A phenylalanine on an edge strand marks this site on the target, an XRE family transcriptional regulator from Eubacteriales. Beside it lies an acidic helix, while the strand itself carries lysines and an arginine.

The target sequence is: MAKVTGEKRDSLSKVEKGLGVKELKFRLSFGAEDMHYPGEMISGCKLMEKCIDCCTEMCNIRDNGDGGLIVHTEADIVDSVHMLDAVEIICWSIKDGSRSRVYGYEMYKTSEYDQKTDRSEVFDEPVLAVKGTVVFVVDDPQ

The starting 79-residue minibinder is: MVLQVFDPDGRLVPLPVDDDLLRVIRRASYSAARHAEEAEVRFDDEDDDVRVAFSRDPDGNLVVLIIVDGETFRFTLER

The binder pairs its third strand with the target's edge strand and lays its first helix against target E57 and I61, meeting the phenylalanine, F26, in between. Nothing here is measured: every structure and binding effect is a computational prediction. Each mutant is compared with the parent sequence, meaning the best design up to that point.

We begin with H35Y in the binder's first helix, where histidine touches target F26, D53 and E57 and hydrogen-bonds to E57. If tested, this mutant should come out far ahead of the parent sequence. Tyrosine keeps all three neighbours without the hydrogen bond, so its larger ring probably covers this patch better. The pose also shifts, shedding contacts with target L12, S13 and V15. H35Y is carried forward.

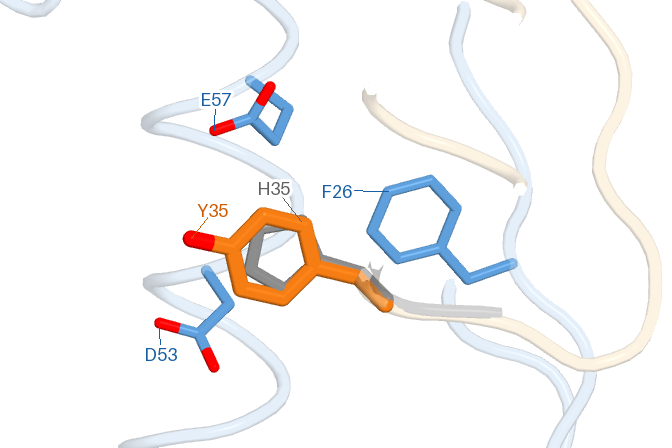
H35Y beside target F26, D53 and E57, with the old side chain gray, the new one orange and target residues blue. Only one of the repeated predictions is pictured each time, with dashes for its possible hydrogen bonds; some don't hold up in repeat predictions, and the text doesn't count them.

E40R changes a residue in the binder's third strand whose backbone pairs with target K25. The substitution likely disfavors complex formation, and strongly. The pairing survives in a shifted pose, but arginine brings positive charge close to K25, and repulsion is the natural explanation.

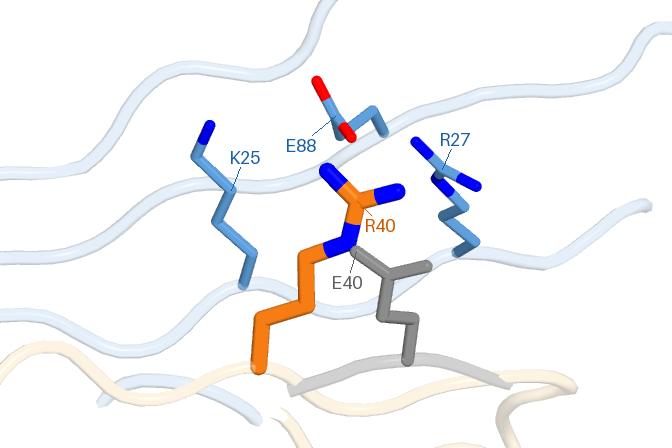
E40R with target K25, R27 and E88, the old binder superposed on the new pose.

Just past that strand, binder D44 makes a backbone hydrogen bond to target G20 and rests against G20 and K22. The predicted effect of D44R on affinity is highly detrimental. The binder moves, and arginine keeps the backbone bond but loses the packing. This lysine-rich stretch presumably prefers an acid.

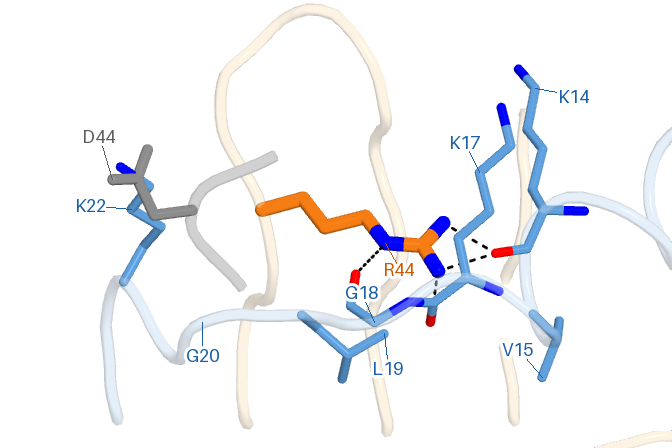
D44R near target K14, G20 and K22, the old binder superposed on the new pose.

R42Y replaces a third-strand arginine that pairs with the backbone of target K22 and E23 and forms a salt bridge to E23. For this binder, it is expected to hinder binding greatly. In the altered pose, tyrosine keeps the pairing, touches E23 and hydrogen-bonds to K25, but these apparently cannot replace the salt bridge.

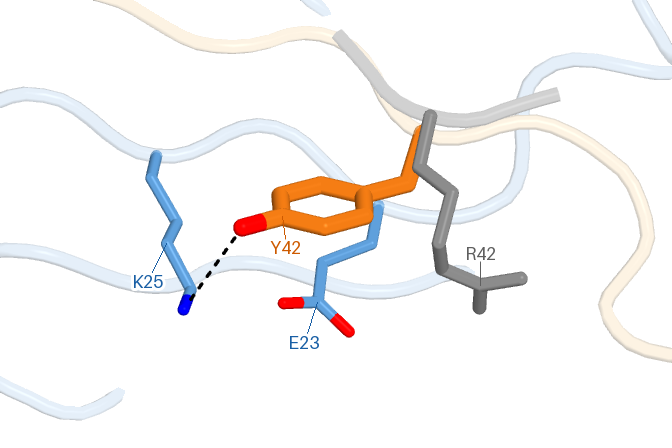
R42Y with target E23 and K25, the old binder superposed on the new pose.

E37N sits at the start of the same strand, where glutamate pairs with the backbone of target R27, lies against L28 and hydrogen-bonds to both the side chain and backbone of S29. This mutant is predicted to bind much worse. The pose shifts, and of those contacts only the pairing remains. Asparagine is probably too short to reach S29, and it lacks glutamate's two acceptor oxygens.

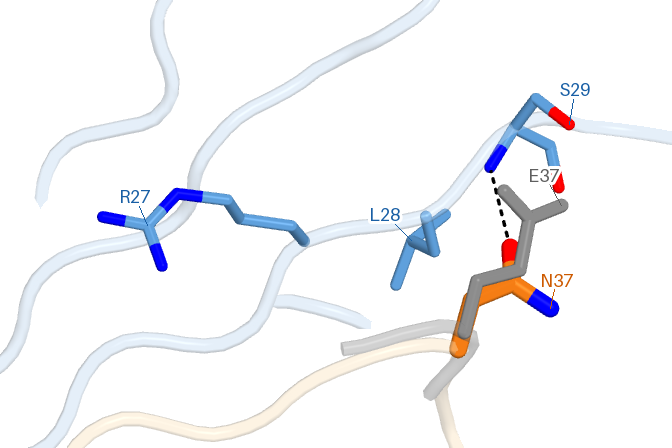
E37N alongside target R27, L28 and S29.

D69Y alters a binder loop residue with no stable contact on the target. If tested, it should come out behind the parent sequence. Tyrosine reaches target S11, and the repositioned binder gains contacts elsewhere too, so the contacts do not explain the loss.

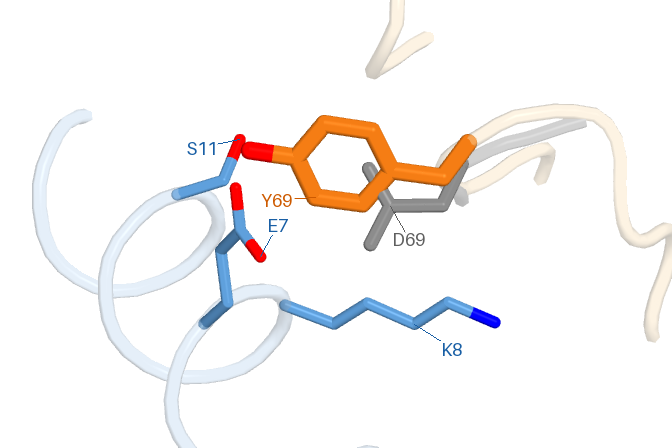
D69Y near target E7, K8 and S11, the old binder superposed on the new pose.

Back in the binder's first helix, A28S replaces an alanine resting on target I61. It likely disfavors complex formation by a wide margin. The pose changes and serine only grazes I61, suggesting that a hydroxyl is a poor fit for this small hydrophobic contact.

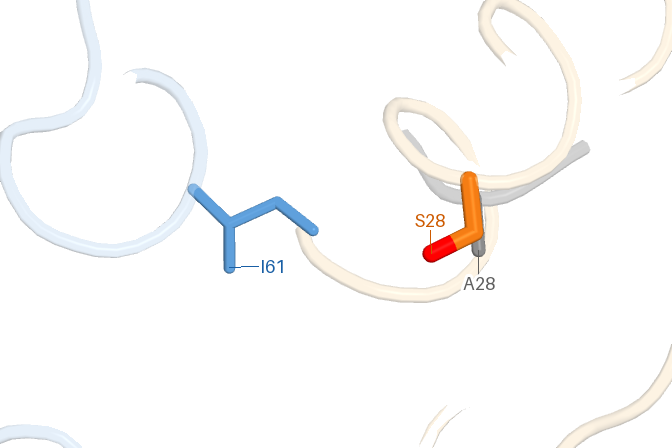
A28S opposite target I61.

One turn along, binder S31 lies against target E57 and hydrogen-bonds to it. The modelled effect of S31G on affinity is detrimental. In a shifted pose, glycine scarcely reaches F26 or E57. Losing the hydroxyl probably accounts for this, though glycine may also loosen the helix.

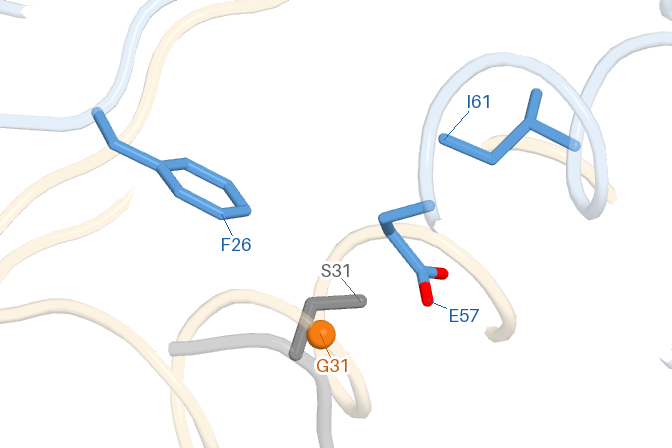
S31G with target F26, E57 and I61.

A36M changes the binder loop between the first helix and third strand, where alanine touches target F26. It is predicted to hinder binding severely. No reliable pose emerges, so there are no new contacts to read, but methionine may simply be too large here.

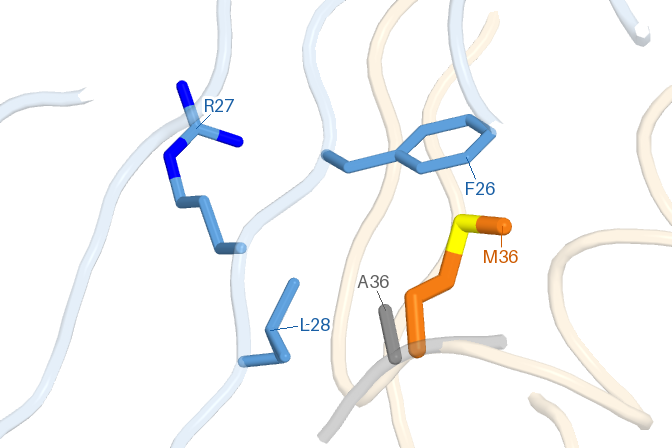
A36M near target F26, R27 and L28.

Y35E revisits the binder tyrosine that covers target F26, D53 and E57. The expectation for this mutant is weaker binding. Glutamate still touches F26, but it stops packing against the two acids and puts negative charge near D53, which likely repels it.

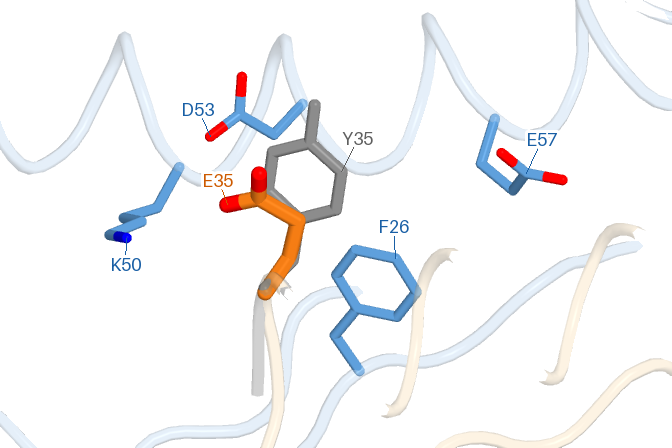
Y35E among target F26, K50, D53 and E57.

A39D replaces another alanine touching target F26, this one in the binder's third strand. If tested, it should fall far behind the parent sequence. The complex can no longer be modelled with confidence, plausibly because a carboxylate would be buried against the ring.

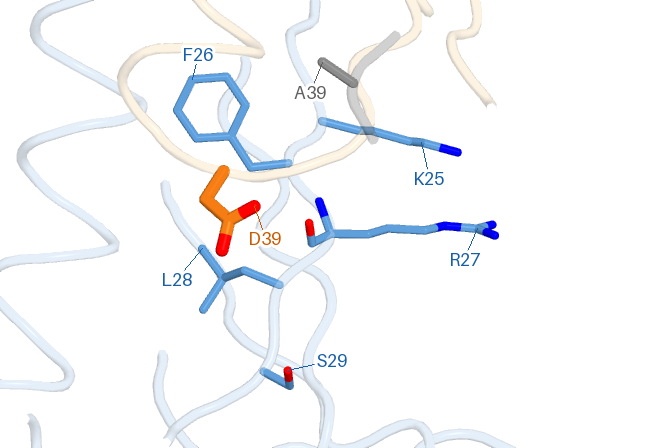
A39D along target K25 to S29, including F26, the mutant superposed on the parent's pose.

Y35W offers a larger ring in place of the binder tyrosine on target F26, D53 and E57. It likely disfavors complex formation heavily. Tryptophan keeps F26 and D53 but loses E57. Given the histidine and glutamate results, this position seems to reward tyrosine's particular fit, and bulk alone is not enough.

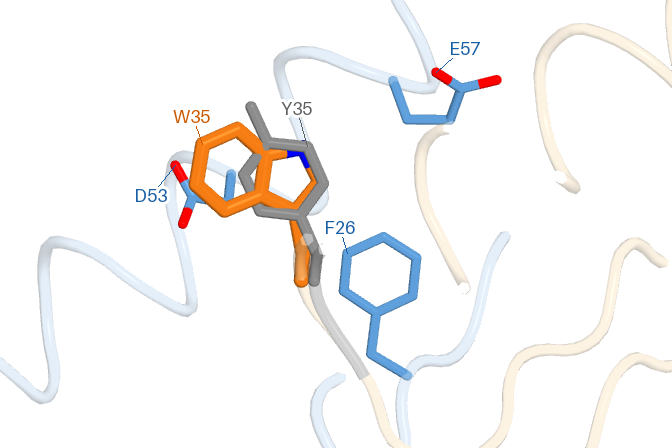
Y35W with target F26, D53 and E57.

A36D returns to the binder's loop alanine on target F26. Its computed effect on affinity is strongly detrimental. As with methionine, no dependable pose is found. Since a hydrophobic and a charged replacement both fare badly, limited room is the simplest shared explanation.

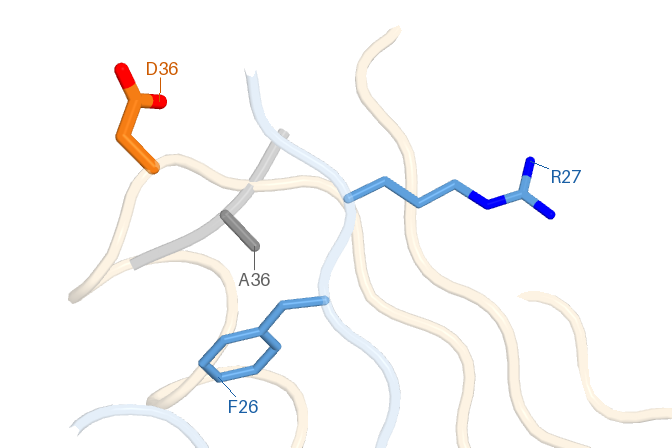
A36D near target F26 and R27, the mutant superposed on the parent's pose.

P14E lies in the binder's second strand, where proline makes no lasting contact with the target. For this binder, it is predicted to help binding. Glutamate touches target M1 and forms backbone hydrogen bonds with A2 and V4, while binder D49 gains a salt bridge to target K14. Unlike proline, glutamate has a backbone NH to donate, which may help engage the target's N-terminus. P14E joins H35Y in the parent sequence.

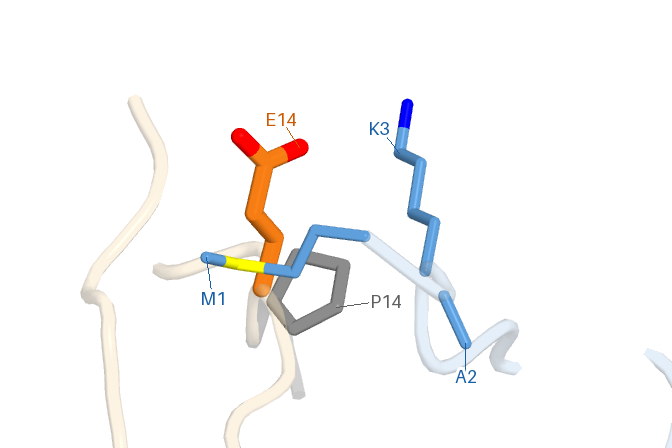
P14E beside target M1, A2 and K3, the old binder superposed on the new pose.

E14N replaces that new glutamate, with its contacts to target M1, A2 and V4. This mutant is expected to bind less well. Asparagine holds none of them, and the salt bridge from binder D49 disappears. Because asparagine also has a backbone NH, removing proline cannot be the whole story, and glutamate's charge or greater strand propensity may matter.

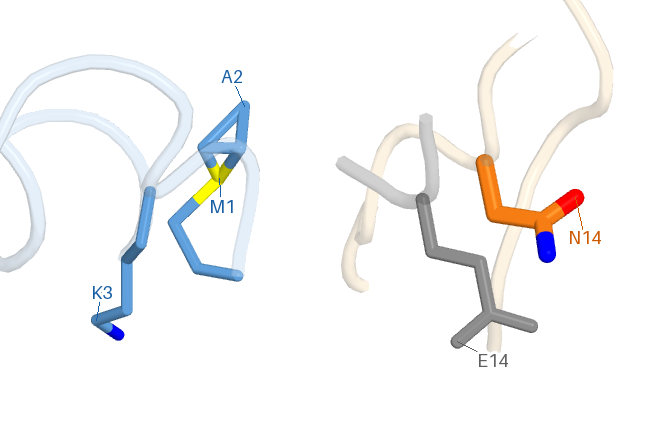
E14N beside target M1, A2 and K3.

D18Y changes a binder loop aspartate that now makes a backbone hydrogen bond to target V15 and lies against K17 and G18. If tested, it should come out far behind the parent sequence. The pose shifts, leaving tyrosine just brushing target R9, and the binder also loses contacts with target V21 and K14. The ring is probably too bulky for this close backbone approach.

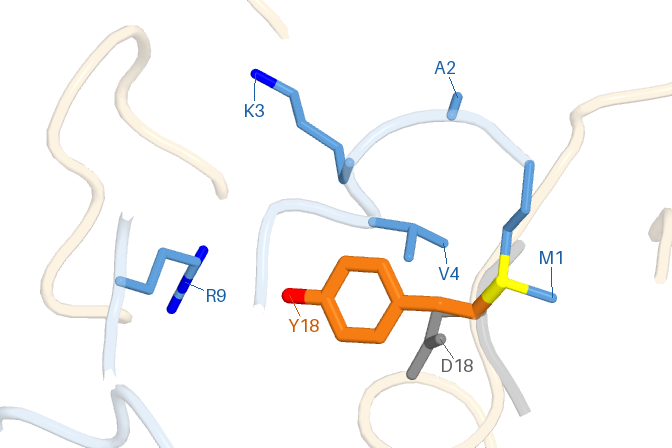
D18Y near target M1 to V4 and R9, the old binder superposed on the new pose.

D18S replaces the same aspartate next to target V15, K17 and G18. It likely favors complex formation. Serine keeps the V15 bond and the K17 contact and adds a backbone hydrogen bond to E16, while binder E40 gains a salt bridge to target K25. A small, neutral side chain may let the two backbones settle together more easily. D18S is kept.

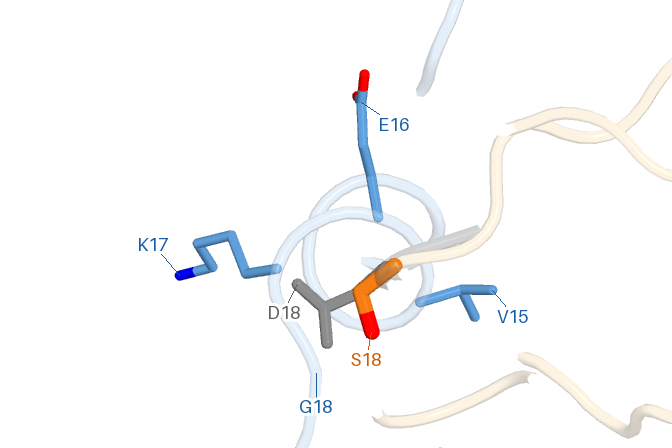
D18S with target V15, E16, K17 and G18.

The best design overall combines P14E, D18S and H35Y. It has a confidently modelled interface and is predicted to bind far better than the starting design, although the contacts from binder E14 do not persist in this final model.

Its sequence is: MVLQVFDPDGRLVELPVSDDLLRVIRRASYSAARYAEEAEVRFDDEDDDVRVAFSRDPDGNLVVLIIVDGETFRFTLER

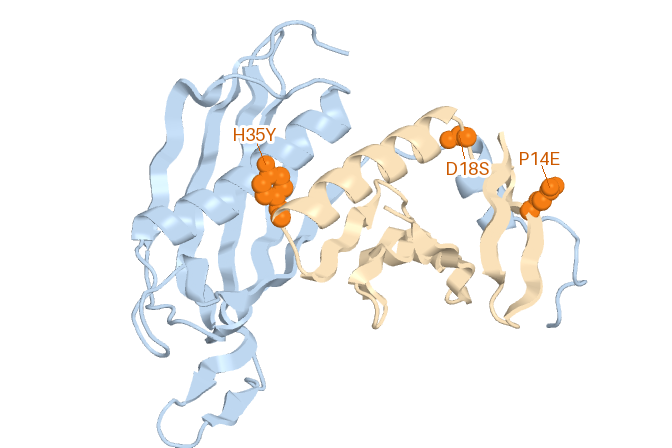
The final complex, with the target pale blue, the binder pale orange and side chains that differ from the start shown as orange spheres.

For this target, the predictions favor a binder that pairs with the edge strand and fits closely around F26, with tyrosine at binder position 35 and alanines at 36 and 39. Along the pairing, they favor side chains that complement their partners: binder E37 for target S29, E40 for K25 and R27, R42 for E23, and D44 near K22. The binder helix does best with alanine at 28 facing target I61 and serine at 31 bonding to E57. Toward the target's N-terminal end, glutamate at binder position 14 and serine at 18 are preferred.

The predictions argue against acids beside target F26 or D53, arginine at binder positions 40 or 44, and extra bulk at 18 or 36. They also disfavor tryptophan at 35 and tyrosine at 42 or 69, where merely reaching more of the target is not enough.